Researcher: The target is a NUDIX hydrolase from unclassified Candidatus Saccharibacteria.

Target sequence: MPFTKLSPEDIRRHKGTSFTGVTTVFWCYDDSCRLFLAKRSKNARDEHGRWDPGAGGLKHGQTLEDNVRRELEEEYGVEPLRLEFIGYRDVFRELDDGTPTHWLAMDFAAKIDPLKLRINESDIFDDFGWFSLDKLPSPLHSQIDPFLRLHGDKLKTIMLNV

Starting nanobody sequence: EVQLVESGGGLVQAGGSLGLSCSASGLNFSNWRMGWYRQAPGKQREFVARIDFKGKTDYADTVKGRFTISRDNAKNTVYLQMNSLKPEDTAVYYCSSDLPGGPEYWGQGTLVTVSS

Folding the sequences together gives this model.
């Protein structure tokens, strides 16, 4: 019997739709307890014009921490000074065509040095900034309020622990 | 260490023009918002002009149409072209650099004197 493996393209197409996807989310903060957020452009996958932390799908063969470190380098050109797991979230949404999605979001707090941050992304970000938790920008990504309700106290504790 | 160094200040007659520059080091210049502020004797420091990482500019009303901010990311330098200068423009001009909401840095300033 021949055995046929799924191609990388087939796997990418089915993640979060035909089977549950895993994504890592990185909440970048500095020594002044400010979060780094970026405004999604029209070139982002969804939630255009909304402020968001960084995130990226877990690649096969990478640990959660390796995936976060890779995404931090790719998106922001930085190595985290500290990386700490916060917790997880089940994220149930839909694609524009109504296809239901399920992603398991693995939330990390990542301390970064603002001086080393690079943004090579005029196509995926329209804006960015550093925000205290009590003065977040508007509008936010739809999943930020659910995250803050579930994990916000732990994130704050981590950010204050210099 | 972040350093911002202004140059181009001096004495100029009213109606004249002057170009300022600010050289930056110790930061990833292209990502930083750059700006110019000024402080006249006995007055508070006031905003003059700013240019963000996408090149979007903003100006104080008192300088619109006369001053132009620009940046050269290859040279890590921001410029302020000042035209139609008035005695009211006499001030120490400071270069600024910030990430929105984040850290900010200042130069030492360069004196511009506009004589009548």
């Amino acid at each position: 019997m021949p055995f046929t493996k799924l191609s990388p393209e087939d796997i990418r197409r089915h993640k979060g739709t035909s089977f549950t996807g895993v994504t890592t989310v990185f909440w970048c903060y500095d020594d002044s307890c400010r979060l780094f957020l970026a405004k999604r452009s029209k070139n982002a996958r969804d939630e255009h014009g909304r402020w968001d932390p960084g995130a990226g799908g877990l690649k096969h063969g990478q640990t959660l921490e390796d995936n976060v470190r890779r995404e931090l380098e790719e998106e922001y050109g930085v190595e985290p000074l500290r990386l700490e797991f916060i917790g997880y979230r089940d994220v149930f949404r839909e694609l524009d065509d109504g296809t239901p999605t399920h992603w398991l979001a693995m939330d990390f707090a990542a301390k970064i040095d603002p001086l080393k941050l690079r943004i090579n992304e005029s196509d995926i970000f329209d804006d960015f900034g550093w925000f205290s938790l009590d003065k977040l920008p508007s509008p936010l990504h739809s999943q930020i309020d659910p995250f803050l309700r579930l994990h916000g106290d732990k994130l704050k504790t981590i950010m204050l622990n210099v | 260490e972040v350093q911002l160094v202004e140059s181009g200040g001096g004495l100029v007659q009213a109606g004249g023009s002057l170009g300022l520059s600010c050289s930056a080091s110790g930061l990833n210049f292209s990502n930083w918002r750059m700006g110019w502020y000024r402080q006249a004797p006995g007055k508070q420091r006031e905003f003059v002009a700013r240019i963000d990482f996408k090149g979007k500019t903003d100006y104080a009303d008192t300088v619109k149409g006369r001053f132009t901010i620009s940046r050269d990311n290859a040279k890590n330098t921001v410029y302020l072209q000042m035209n139609s200068l008035k005695p009211e423009d006499t001030a120490v001009y400071y270069c600024s650099s910030d990430l929105p909401g984040g850290p900010e840095y200042w130069g030492q300033g360069t004196l511009v004197t506009v004589s009548s």

Modeller: Every structure and every effect on binding here comes from calculation, not experiment.

Researcher: The first round makes the replacement K54R in the binder's CDR2. What happens?

Modeller: It is predicted to weaken binding, so the starting sequence remains the working design. Binder K54 forms a salt bridge with target D126 and a hydrogen bond to the backbone of target F125. Arginine keeps the charge, but the variant cannot be placed reliably on the target, which suggests that charge alone is not enough.

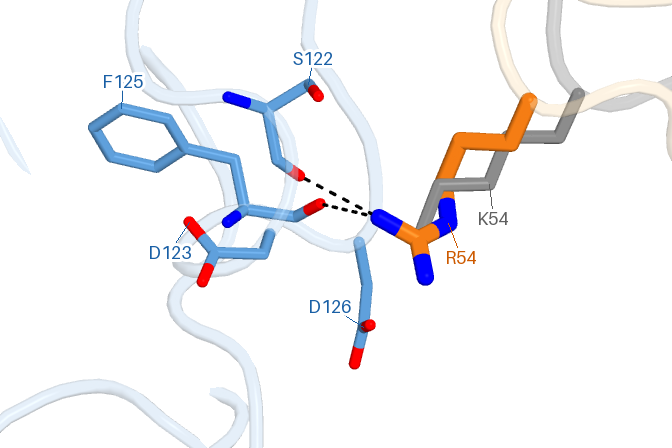
K54R is shown with the old side chain in gray, the new one in orange, and target S122, D123, F125 and D126 in blue. The close-ups each come from a single predicted structure, whose polar contacts are dashed; the text counts only contacts that most of the models share.

Researcher: What about L27Y, in CDR1?

Modeller: Predicted binding is reduced, and leucine stays. Binder L27 only grazes target L115. The tyrosine variant yields no trustworthy model of the complex, so contacts cannot explain the loss.

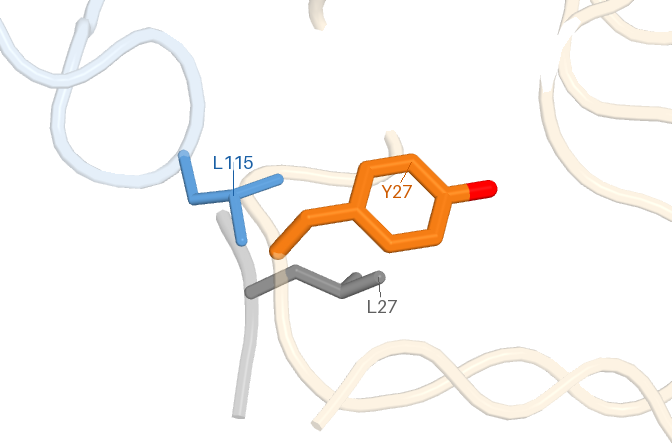
L27Y is shown beside target L115.

Researcher: How does N31T/G102L fare, changing CDR1 and CDR3 together?

Modeller: The pair is predicted to strengthen binding and enters the working design. Binder N31 hydrogen-bonds to the backbones of target L117 and I119; threonine keeps the I119 bond and adds contact with target F128. Binder G102 hardly reaches the target, whereas leucine rests against its P114 and W130. Some contacts of binder N28, L99 and P100 shift too. Added nonpolar contact is a plausible cause, but neither replacement can be credited alone.

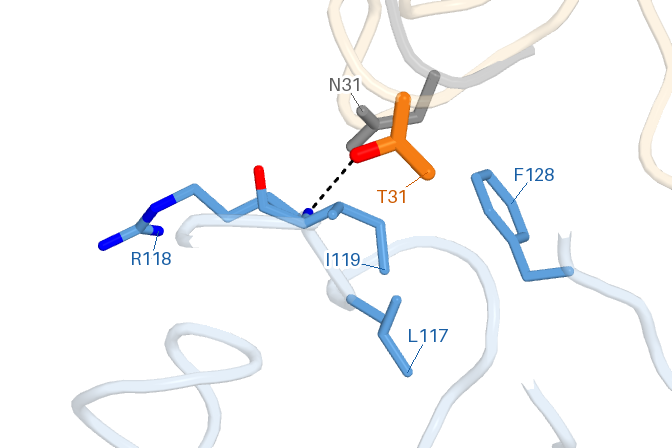
N31T is shown with target L117, R118, I119 and F128.

Researcher: And G101Q, in CDR3?

Modeller: The calculation disfavors it, so glycine is retained. Both residues hydrogen-bond through their backbone to target R34, and glutamine adds contact with target W130 and F131. Those gains do not explain the result. Perhaps the loop needs a backbone shape that glycine adopts more easily.

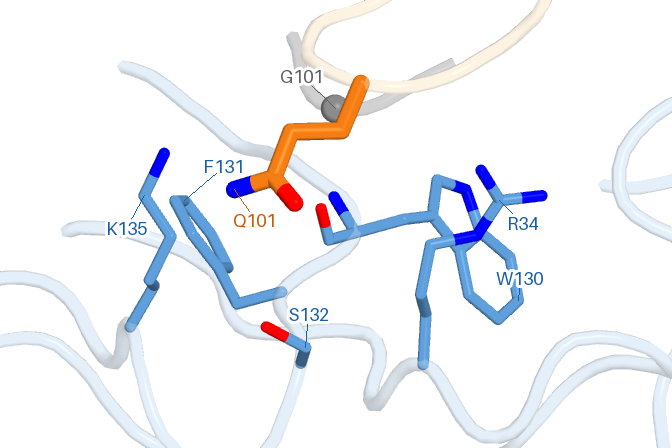
G101Q is shown with target R34, W130, F131, S132 and K135.

Researcher: What comes of N28L/G101K, in CDR1 and CDR3?

Modeller: It is predicted to impair binding severely, and both replacements are dropped. In the working design, binder N28 hydrogen-bonds to the backbones of target L115 and K116, while binder G101 bonds to target R34. The variant has no dependable bound arrangement. Lysine might be repelled by that arginine, but the two changes cannot be separated.

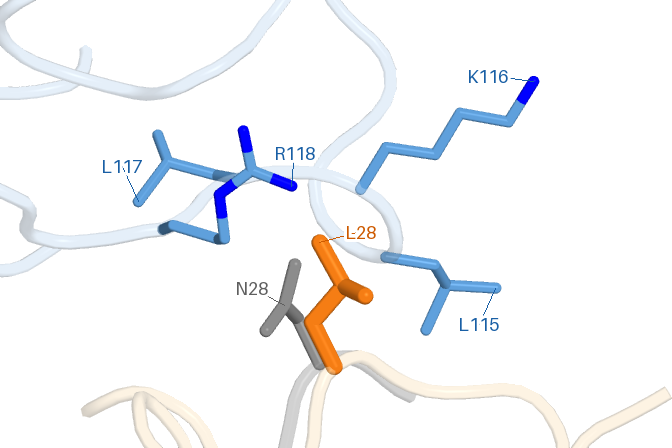
N28L is shown with target L115, K116, L117 and R118.

Researcher: Back in CDR2, what does F53M do?

Modeller: Predicted binding is essentially unchanged, and the working design keeps F53. Its ring lies against target S122, D126, D127 and F128, while methionine meets I119 and F128. Elsewhere, the binder's K54 salt bridge and G101 hydrogen bond are lost. The flexible, hydrophobic methionine may compensate through its own nonpolar contacts.

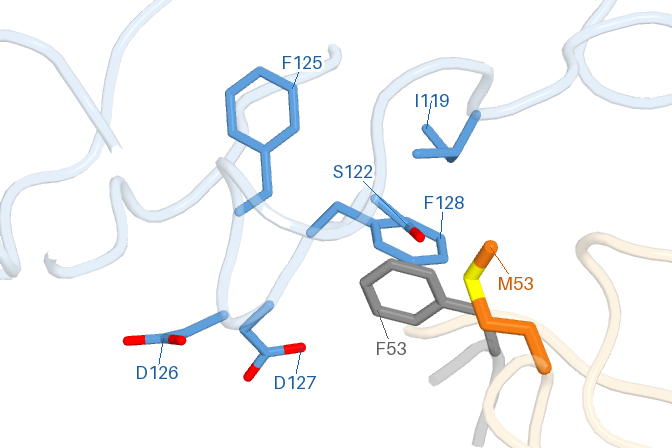
F53M is shown with target I119, S122, D126, D127 and F128.

Researcher: What is the effect of L102F, in CDR3?

Modeller: It is computed to be strongly unfavorable, so L102 stays. Phenylalanine still touches target P114 and W130 and also reaches R34, so no lost contact accounts for the drop. The larger, rigid ring may fit this spot less comfortably than leucine.

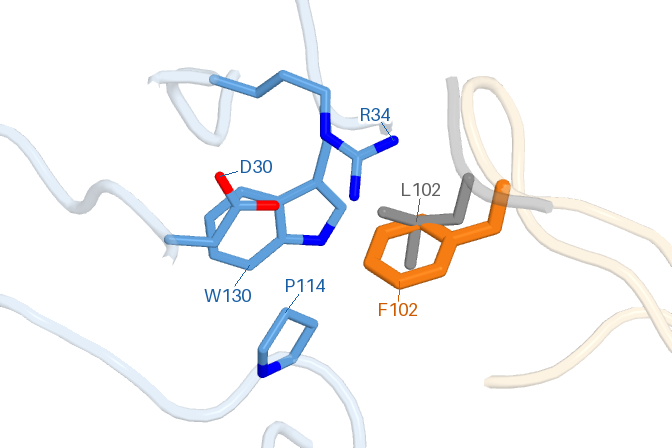
L102F is shown with target D30, R34, P114 and W130.

Researcher: This round repeats L27Y, now with T31 and L102 present. What is the outcome?

Modeller: Predicted binding is about level, and the replacement is not adopted. Tyrosine makes fuller contact with target L115 than leucine does, while binder N28 loses contact with target L117, and binder P100 with target F128. The same replacement is disfavored in the starting sequence, so its effect appears to depend on the rest of the binder.

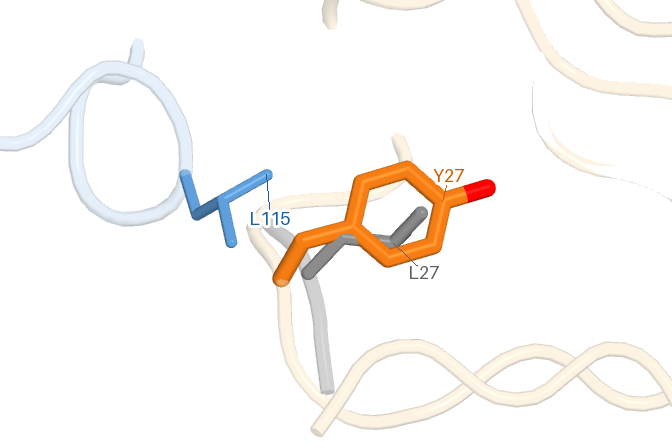
L27Y is shown next to target L115.

Researcher: And L27F, the same ring without the hydroxyl?

Modeller: It is computed to be roughly neutral, leaving L27 in place. Phenylalanine also settles against target L115, but binder F53 loses contact with target D126 and D127, and binder P100 with target G129. With either ring, the local gain may be offset elsewhere.

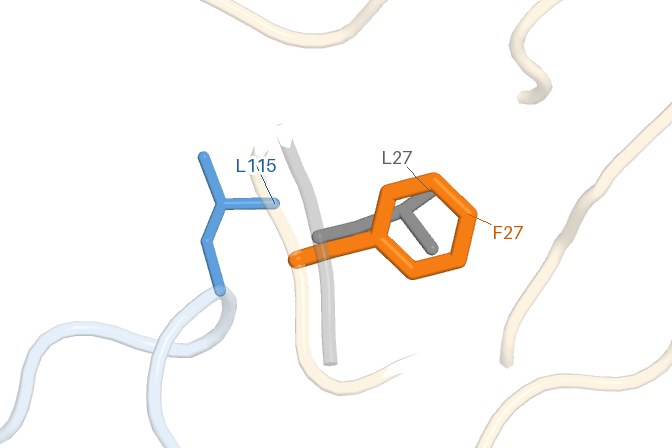
L27F is shown beside target L115.

Researcher: How does F53I compare, in CDR2?

Modeller: It is predicted to weaken binding, so phenylalanine remains. Of the ring's contacts with target S122, D126, D127 and F128, isoleucine keeps only F128, which binder P100 also stops touching. Since methionine is tolerated, the position seems to need more reach than a short, branched side chain offers.

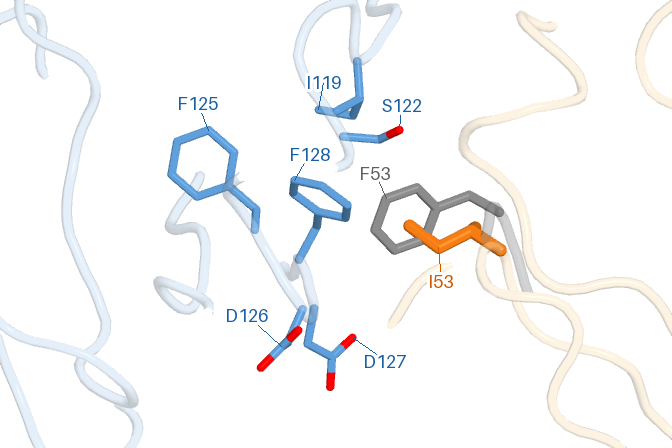
F53I is shown with target I119, S122, D126, D127 and F128.

Researcher: What happens with L99I, in CDR3?

Modeller: Predicted binding is improved, and I99 is carried forward. Both side chains lean on target F128, and neighboring binder P100 loses contact with target F128 and G129, so the contacts do not explain the gain. Branching closer to the backbone may suit the local shape of the loop.

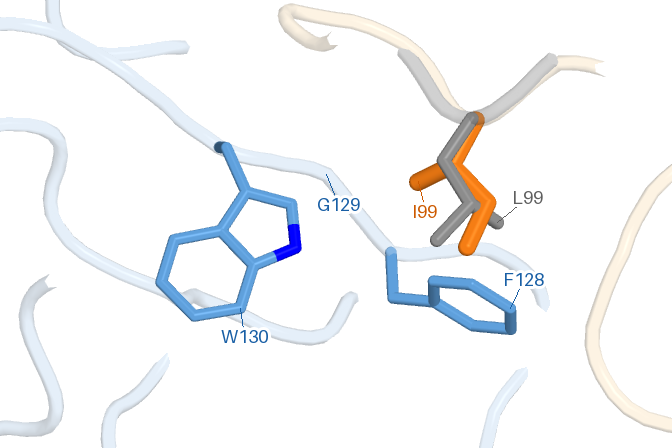
L99I is shown with target F128, G129 and W130.

Researcher: Further along that loop, what about P103A?

Modeller: It is disfavored by the calculation, and proline is kept. Binder P103 only brushes target R34, and alanine has no consistent contact. Binder L102 gains a backbone hydrogen bond to target R34, while binder N28 loses its bond to target L115. Proline restricts the backbone, so its value may lie in shaping CDR3.

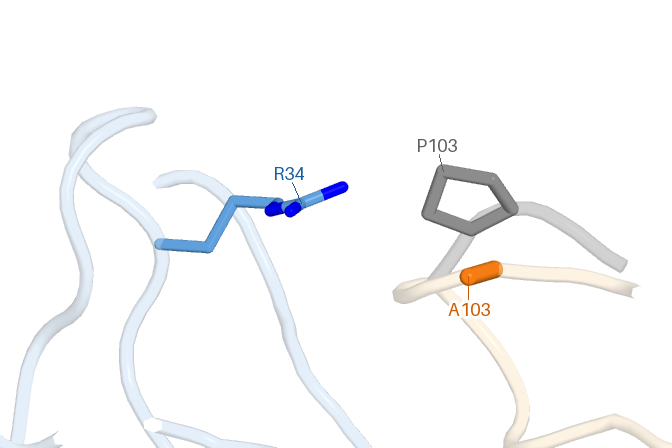
P103A is shown near target R34.

Researcher: What does Y105F do, at the end of CDR3?

Modeller: It makes no appreciable difference to predicted binding, and Y105 stays. Either ring sits against target L115, which suggests that the hydroxyl contributes little.

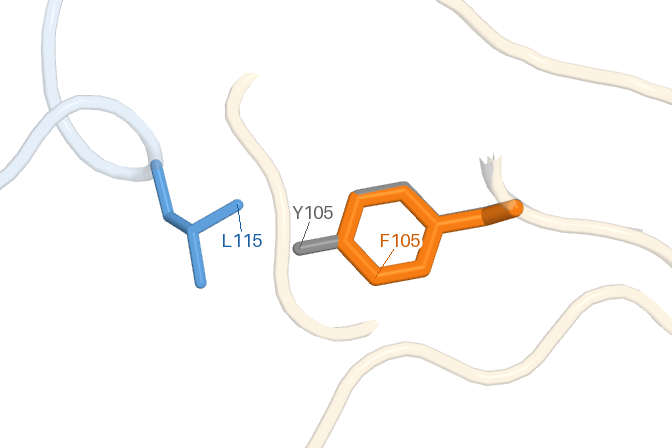
Y105F is shown with target L115.

Researcher: Next comes L27V/K54N, in CDR1 and CDR2. How does it fare?

Modeller: Predicted binding falls sharply, and neither change is kept. Valine makes firmer contact with target L115 than leucine does. Asparagine, short and uncharged, only skims target D126, giving up lysine's salt bridge and its hydrogen bond to target F125. That loss is the likelier cause, although this round does not isolate it.

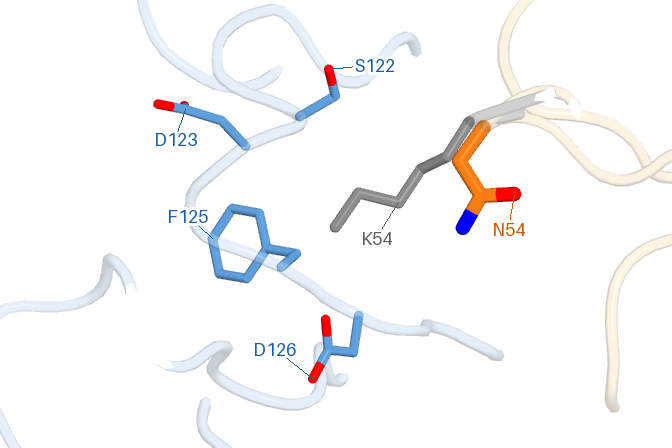
K54N is shown with target S122, D123, F125 and D126.

Researcher: And P100I, in CDR3?

Modeller: The calculation favors it, and it joins the working design. Like proline, isoleucine forms a backbone-to-backbone hydrogen bond with target W130, which lies in a strand. It also contacts target G129 and F131 on either side. The gain plausibly comes from adding hydrophobic contact around an existing bond, with a residue well suited to extended backbones.

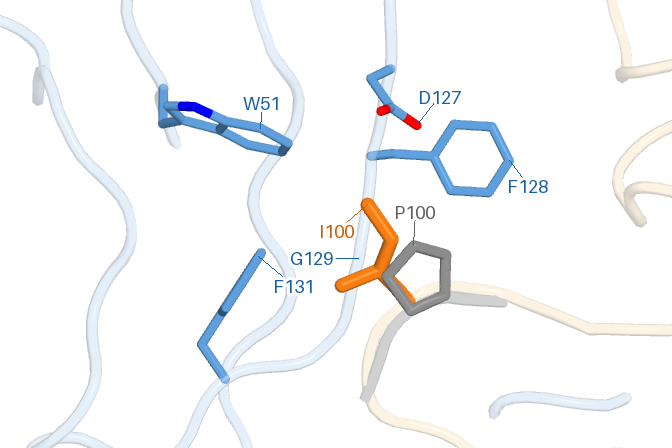
P100I is shown with target W51, D127, F128, G129 and F131.

Researcher: What about I99K, right beside it?

Modeller: It is predicted to weaken binding greatly, so isoleucine stays. Binder I99 rests on target F128, whereas lysine makes only glancing contact with target L117, F128 and W130. Binder T31 also loses its hydrogen bond to target I119. A charged group is probably costly among these nonpolar side chains.

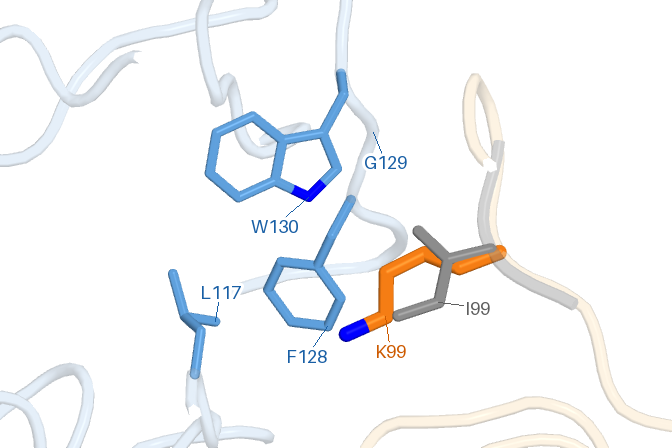
I99K is shown with target L117, F128, G129 and W130.

Researcher: How does F53W turn out, in CDR2?

Modeller: Predicted binding holds about steady, and F53 is retained. In the current working design, phenylalanine touches target I119, S122 and F125 through F128. Tryptophan keeps all but D126 and D127, while binder K54 gains a hydrogen bond to the backbone of target S122. There seems to be room for the larger ring, but no net benefit.

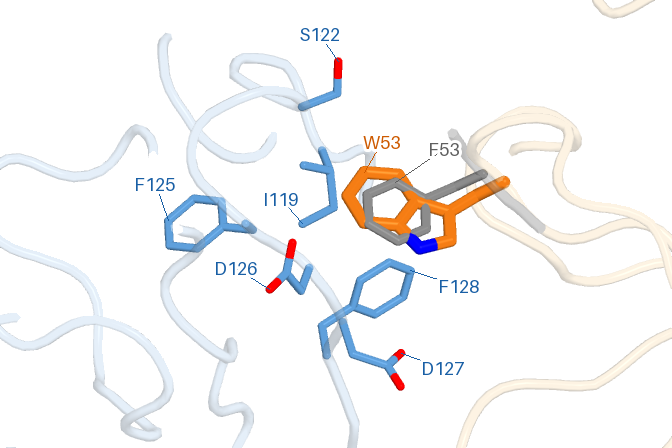
F53W is shown with target I119, S122, F125, D126, D127 and F128.

Researcher: What is the result of N28V, in CDR1?

Modeller: It is predicted to improve binding and is adopted. Valine preserves the backbone-to-backbone hydrogen bond with target L115 and the contacts with K116, L117 and R118. Asparagine's bond to the backbone of target K116 disappears, but binder T31 gains one to target L117. A compact, branched residue may seat CDR1 better along this stretch.

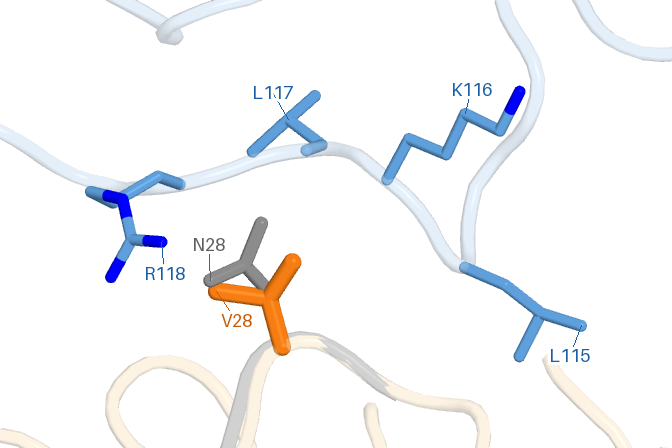
N28V is shown with target L115, K116, L117 and R118.

Researcher: Which design is best overall?

Modeller: The one carrying N28V/N31T/L99I/P100I/G102L. Its predicted binding is far better than that of the start, and its interface is modelled with confidence.

Final sequence: EVQLVESGGGLVQAGGSLGLSCSASGLVFSTWRMGWYRQAPGKQREFVARIDFKGKTDYADTVKGRFTISRDNAKNTVYLQMNSLKPEDTAVYYCSSDIIGLPEYWGQGTLVTVSS

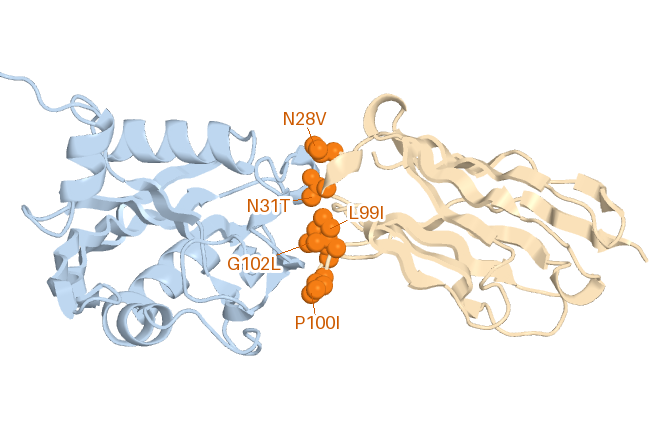
The final complex is shown with the target in pale blue, the binder in pale orange, and the side chains that differ from the start as orange spheres.

Researcher: What does this target want from a binder?

Modeller: The predictions favor hydrogen bonds to the target's backbone, surrounded by well-fitted nonpolar side chains. In CDR1, compact V28 and T31 follow target L115 through I119, while binder V2, W32 and Y105 gather around target L115. In CDR2, position 53 suits a hydrophobic residue with reach, whether phenylalanine, methionine or tryptophan, and lysine is preferred at 54, opposite target D126.

In CDR3, the calculations favor aliphatic side chains: I99 against target F128, I100 along target G129 through F131, and L102, which arrives together with T31, against target P114 and W130. They also favor keeping G101 and P103, possibly for loop shape.

They argue against lysine at binder position 99, phenylalanine at 102, isoleucine at 53 and even the conservative arginine at 54. Extra contact alone is a poor guide, since rings at 27 and glutamine at 101 touch more of the target locally without improving predicted binding.